# Interface variants of a minibinder against a cyanobacterial nucleotidyltransferase

The target was a nucleotidyltransferase from Cyanobacteriota.

Target sequence: MLRDIESLIDIERASARILRFSRDIEQTELVTNDEKLAAILYQITIIGEATKRLSMEFRQQHPEIPWRSLAGMRDIIVHEYDQVDLDIVWDVIKYEIPQLLRQIEPLLMDSNPNESH

Starting binder sequence: QRRNFTPRQRELLRAAMRLFRRAVYWGLRRGEDAEESMERFVREARRRVGDRRLLRNILLEIWDRARGFLDPDNPNVDGLLRAIERL

All structures and changes in binding were computed predictions, and none was confirmed by measurement.

## 1. R21K/N74D

R21K/N74D, applied to the starting binder, yielded a much tighter predicted binder. In binder helix 1, R21 had hydrogen-bonded to the backbone of target D75, I76 and H79. K21 instead bonded to the backbone of target D75 and V78 and lay against I76 and H79. Binder R14 and R18 also gained contacts, while L28 and P75 lost theirs. Loop position 74 made no lasting contact, so a better fit of lysine's compact amine among the backbone carbonyls was the likelier cause, although neither edit was isolated. This design became the parent sequence, the basis for further edits.

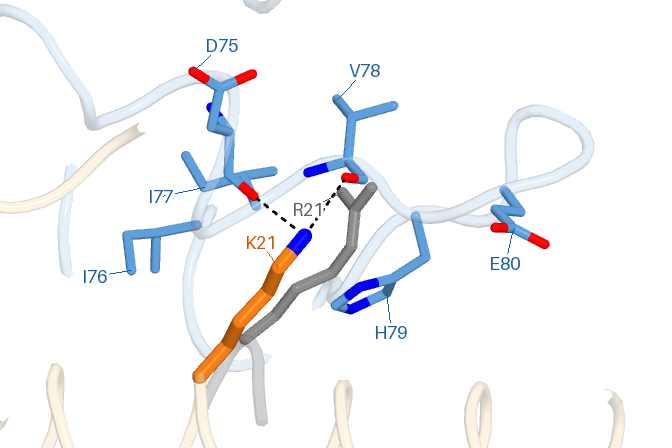
R21K beside target D75, I76, V78 and H79, with the old side chain gray, the new one orange and target residues blue. Each close-up shows one of several predicted models, with close polar atoms joined by dashes; the text goes by what most predictions agree on, which may be fewer bonds.

## 2. K21L

Benchmarked against the parent sequence, the K21L variant ranked far lower for predicted binding. It could not be placed reliably on the target. Leucine has no side-chain donor, which suggested that hydrophobic bulk could not replace lysine's hydrogen bonds to the target backbone. K21 was retained.

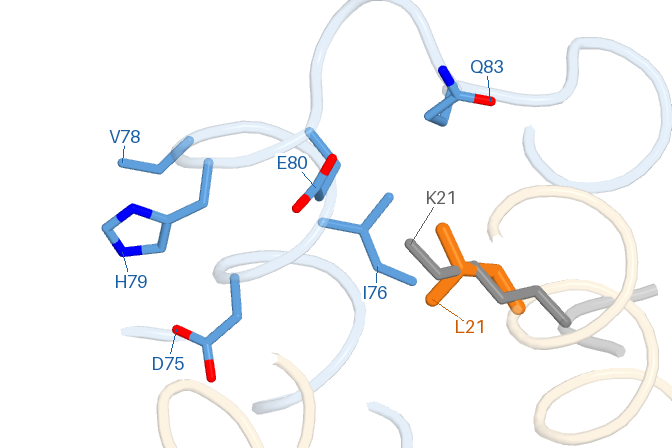
K21L with target D75, I76, V78 and H79.

## 3. W26Y/R30E

Predicted affinity for W26Y/R30E was severely compromised. Binder W26 had covered target D87, I88 and D91, whereas tyrosine touched I88 and hydrogen-bonded to D91. Binder Y25 meanwhile switched its hydrogen bond from target D91 to E96. The smaller ring may have been responsible, although position 30, despite having no stable contact, added negative charge to a helix facing acidic residues. Neither edit was kept.

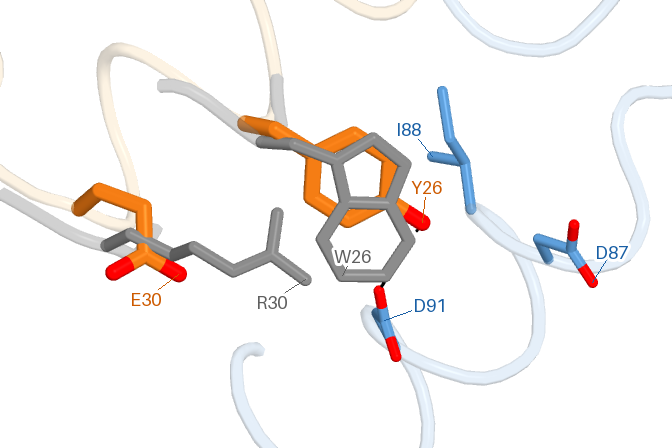
W26Y/R30E with target D87, I88 and D91.

## 4. K21S/R22H

When K21S/R22H was examined, modeled binding was greatly diminished. S21 still touched target I76 but was apparently too short to reach the backbone. Binder R22 had formed salt bridges with target D85 and D87, whereas histidine, usually uncharged, offered only packing and a hydrogen bond to D85. Either loss could have mattered, and the parent sequence stood.

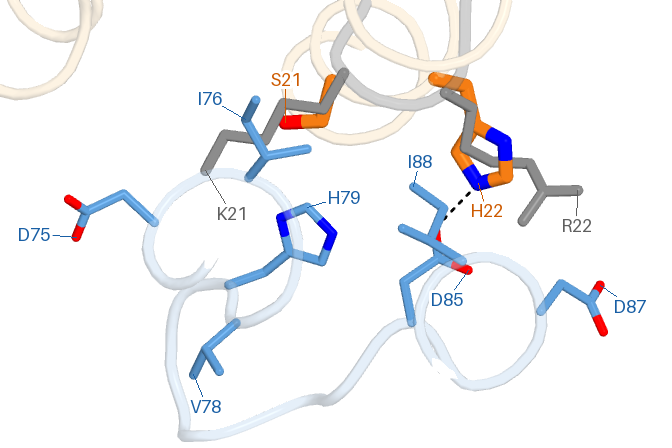
K21S/R22H with target D75, I76, V78, D85 and D87.

## 5. R10I/K21V

In the model, R10I/K21V appeared to leave the binder much worse at binding the target. No dependable bound arrangement emerged. Binder R10 had lacked a regular partner, so the loss of the K21 amine was the more plausible cause, consistent with K21L. Both edits were dropped.

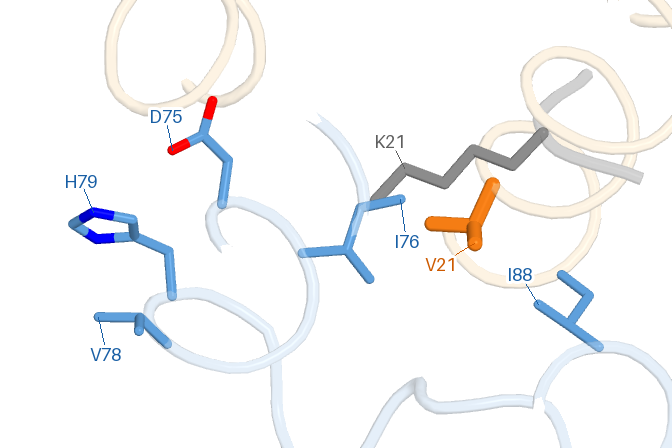
K21V with target D75, I76, V78 and H79.

## 6. R22K/P72E

R22K/P72E was modeled next and appeared to leave binding essentially unaffected. K22 kept the salt bridge to target D85 but not that to D87, and binder loop position 72 engaged the target in neither form. A positive charge near target D85 therefore seemed sufficient. The parent sequence was unchanged.

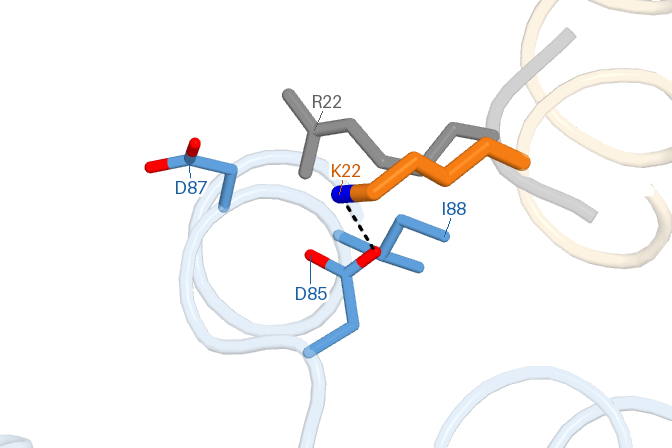
R22K with target D85, D87 and I88.

## 7. W26H/D71E

W26H/D71E, applied to the parent sequence, yielded a looser predicted binder. H26 lost the tryptophan's packing, and binder R29 no longer rested on target D91. In the binder loop, position 71 exchanged contact with target R68 for a salt bridge to R59, while binder D73 and P75 engaged target R68. The losses around position 26 probably outweighed these gains, and the pair was set aside.

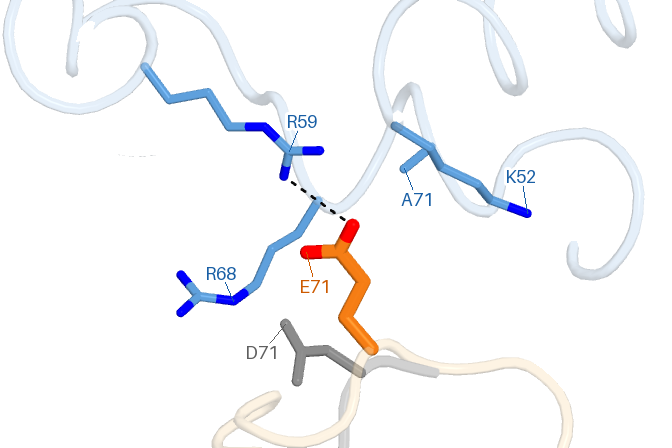
D71E with target R59, R68 and A71, the old binder superimposed on the new pose.

## 8. Y25E/L28H

Compared with the parent sequence, Y25E/L28H ranked far lower for computed binding, and its position on the target was uncertain. Binder Y25 had lain against target I88, D91, V92 and E96 and hydrogen-bonded to D91, while binder L28 only grazed target S69. Glutamate presumably suited this partly hydrophobic, partly acidic patch poorly, although the edits were not separated. Neither was retained.

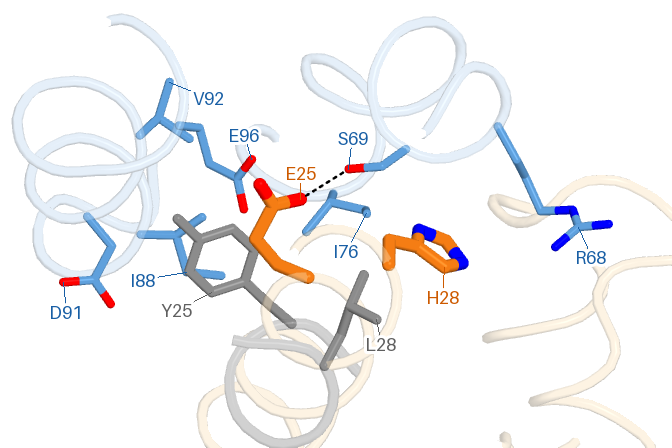
Y25E/L28H with target S69, I88, D91, V92 and E96.

## 9. R29H/P72Y

Expected affinity for R29H/P72Y was compromised. Binder R29 had packed against target D91 and Y95 and formed a salt bridge with D91, which the shorter histidine scarcely reached. Binder Y72 only brushed target R68. A new salt bridge from binder D71 to target R59 apparently did not compensate, and the design was not continued.

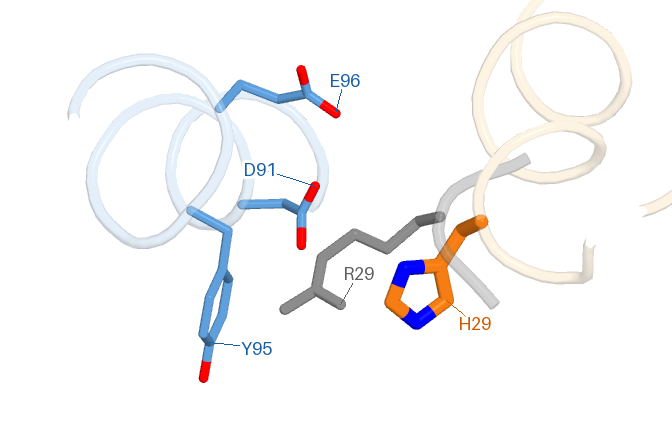
R29H with target D91, Y95 and E96.

## 10. R18V

When R18V was examined, predicted binding was enhanced. At this helix 1 position, valine preserved the packing against target H79 and gave up arginine's hydrogen bond to target Q83. A small nonpolar group seemed adequate here, but the contacts alone did not explain the gain. R18V entered the parent sequence.

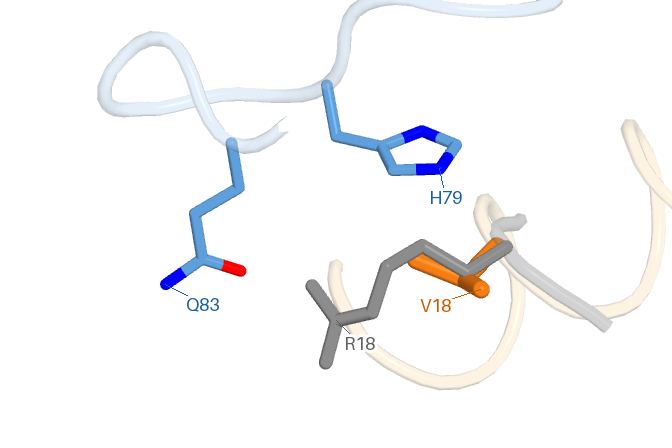
R18V with target H79 and Q83.

## 11. R29W

In the model, R29W appeared to leave the binder far worse at binding, with no well-defined complex. Tryptophan could not reproduce the salt bridge to target D91, and its rigid bulk may have fitted poorly beside target Y95. Together with design 9, this pointed to a need for a long, positive side chain. R29 stayed.

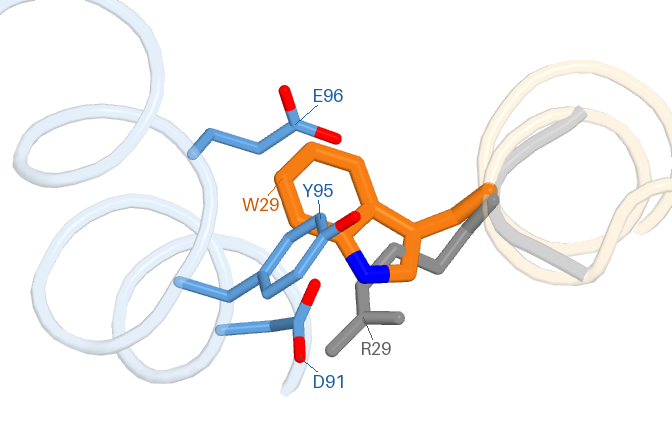
R29W, superimposed on the earlier design's pose, with target D91, Y95 and E96.

## 12. K21R/R22Y

K21R/R22Y was modeled and appeared to impair binding severely. No trustworthy placement was obtained. The design restored the starting arginine at binder position 21 and removed the charge that had paired position 22 with target D85 and D87. Both edits may have contributed, and both were discarded.

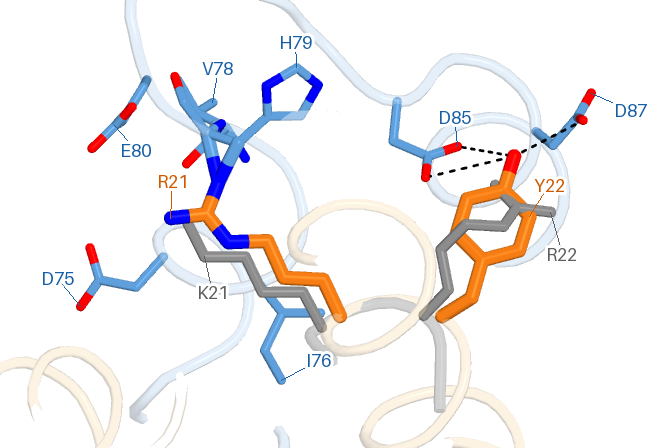
K21R/R22Y with target D75, V78, H79, D85 and D87.

## 13. Y25L/F69Y

Y25L/F69Y yielded a much looser predicted binder, which shifted on the target. L25 contacted target S69 and I76 instead of the patch around I88 and D91, and position 69, in binder helix 3, moved from target D75 to H79. Binder K21 traded its backbone bond with target D75 for one with I76. The Y25 ring and hydroxyl may thus have held helix 1 in register, though F69Y could have shared responsibility. The parent sequence was kept.

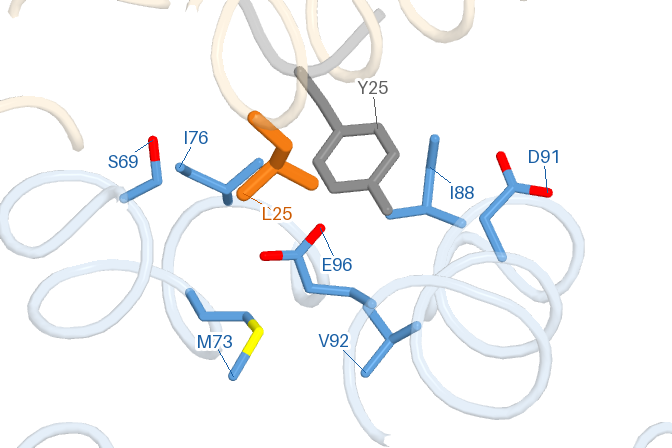
Y25L with target S69, I76, I88, D91 and V92.

## 14. F69Y/L70F

Benchmarked against the parent sequence, F69Y/L70F ranked lower for predicted binding. Binder Y69 lay against target D75 as phenylalanine had, and binder loop residue F70 made fuller contact with target I76 than leucine had. These contacts offered no explanation for the decline. Neither edit was adopted.

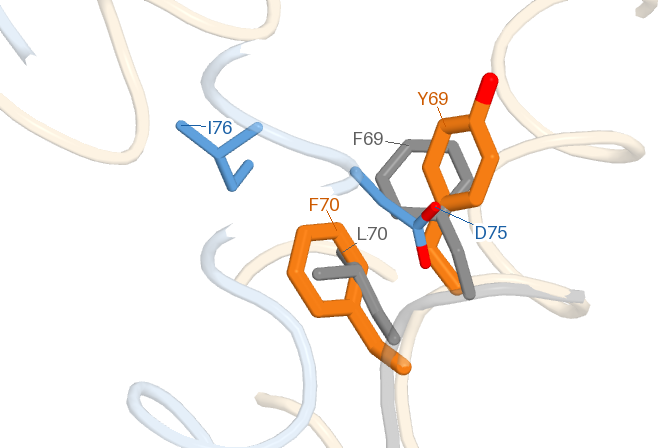
F69Y/L70F with target D75 and I76.

## 15. W26N

Computed affinity for W26N was severely compromised. Asparagine maintained none of the packing against target D87, I88 and D91, and binder R14 lost its packing against target Y81. This single edit supported the inference from designs 3 and 7 that the broad indole surface mattered, and W26 was retained.

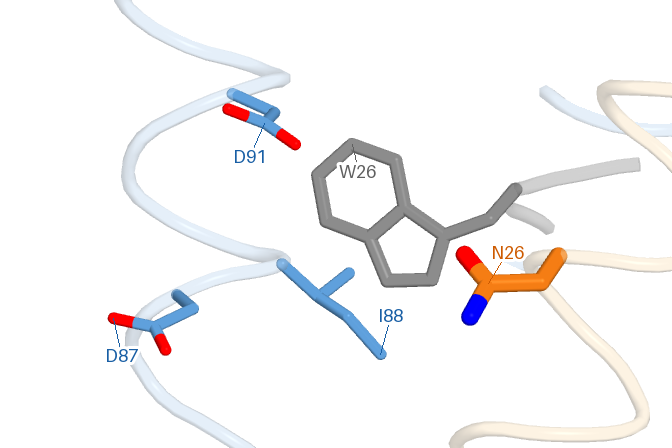
W26N with target D87, I88 and D91.

## 16. R10E/E39R

When R10E/E39R was examined, modeled binding was essentially unaffected. These positions, in binder helices 1 and 2, had no persistent target contact before or after, which probably explained why the paired charge reversals were tolerated. They were not carried forward.

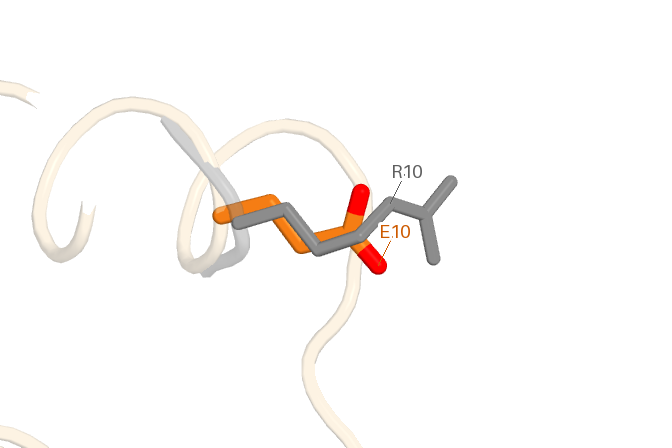
R10E, with no target residue near enough to be drawn.

## 17. L28Q/D71E

In the model, L28Q/D71E appeared to leave the binder better at binding the target. Binder D71 had contacted only target R68, whereas the longer glutamate also touched A71 and formed a salt bridge with R59. Target R68 gained a salt bridge with binder D73 and packing from P75. Binder position 28 remained marginal, skimming target P66 instead of S69. Similar loop contacts had arisen in design 7, making D71E the likelier contributor, though it was never tested alone. Both edits joined the parent sequence.

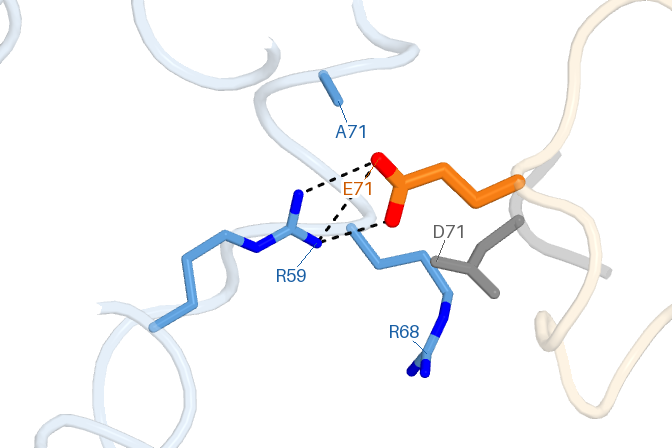
D71E with target R59, R68 and A71.

## 18. Y25Q/E71Y

Y25Q/E71Y was modeled and appeared to impair binding greatly, leaving the complex unresolved. The edits removed both the aromatic ring facing target I88 and V92 and the charge paired with target R59. Their effects could not be separated, and neither was kept.

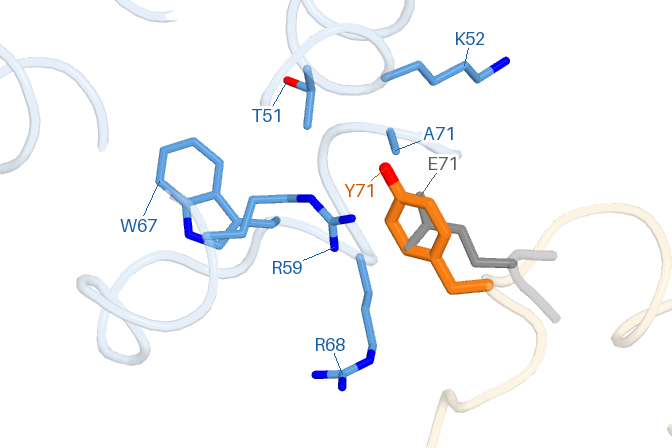
E71Y with target R59, W67, R68 and A71.

## The best design and the target's preferences

The best design carried R18V/R21K/L28Q/D71E/N74D. It ranked far above the start for predicted binding, and its interface was modeled with confidence.

Final binder sequence: QRRNFTPRQRELLRAAMVLFKRAVYWGQRRGEDAEESMERFVREARRRVGDRRLLRNILLEIWDRARGFLEPDDPNVDGLLRAIERL

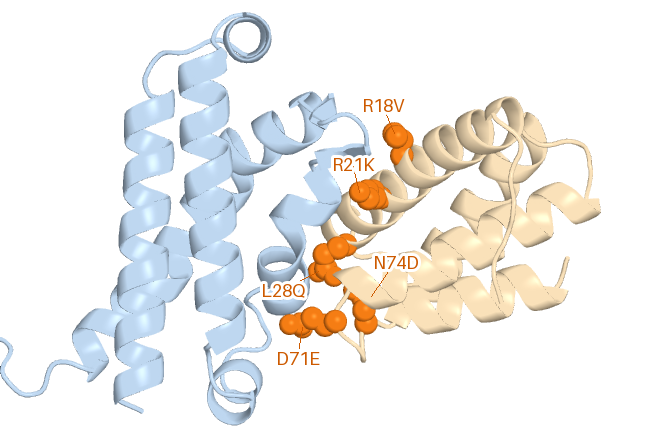
The final complex, with the target pale blue, the binder pale orange and side chains differing from the start as orange spheres.

The predictions favored an interface carried by binder helix 1. Position 21 was best served by lysine, donating hydrogen bonds to the backbone of target D75 and V78. Binder Y25 and W26 supplied large aromatic surfaces over target I88 and D91. Positive side chains flanked them, with arginine or lysine at 22 facing target D85 and arginine at 29 facing target D91. Valine was preferred to arginine at 18, beside target H79. In the binder loop, the favored charge was negative, with E71 and D73 meeting target R59 and R68.

The predictions disfavored aliphatic or short residues at binder position 21, smaller residues at 26, and designs that replaced Y25, removed the positive charge at 22 or 29, or combined F69Y with L70F. Several of these preferences rested on paired edits, and those at 18, 21, 26 and 29 had the most direct support.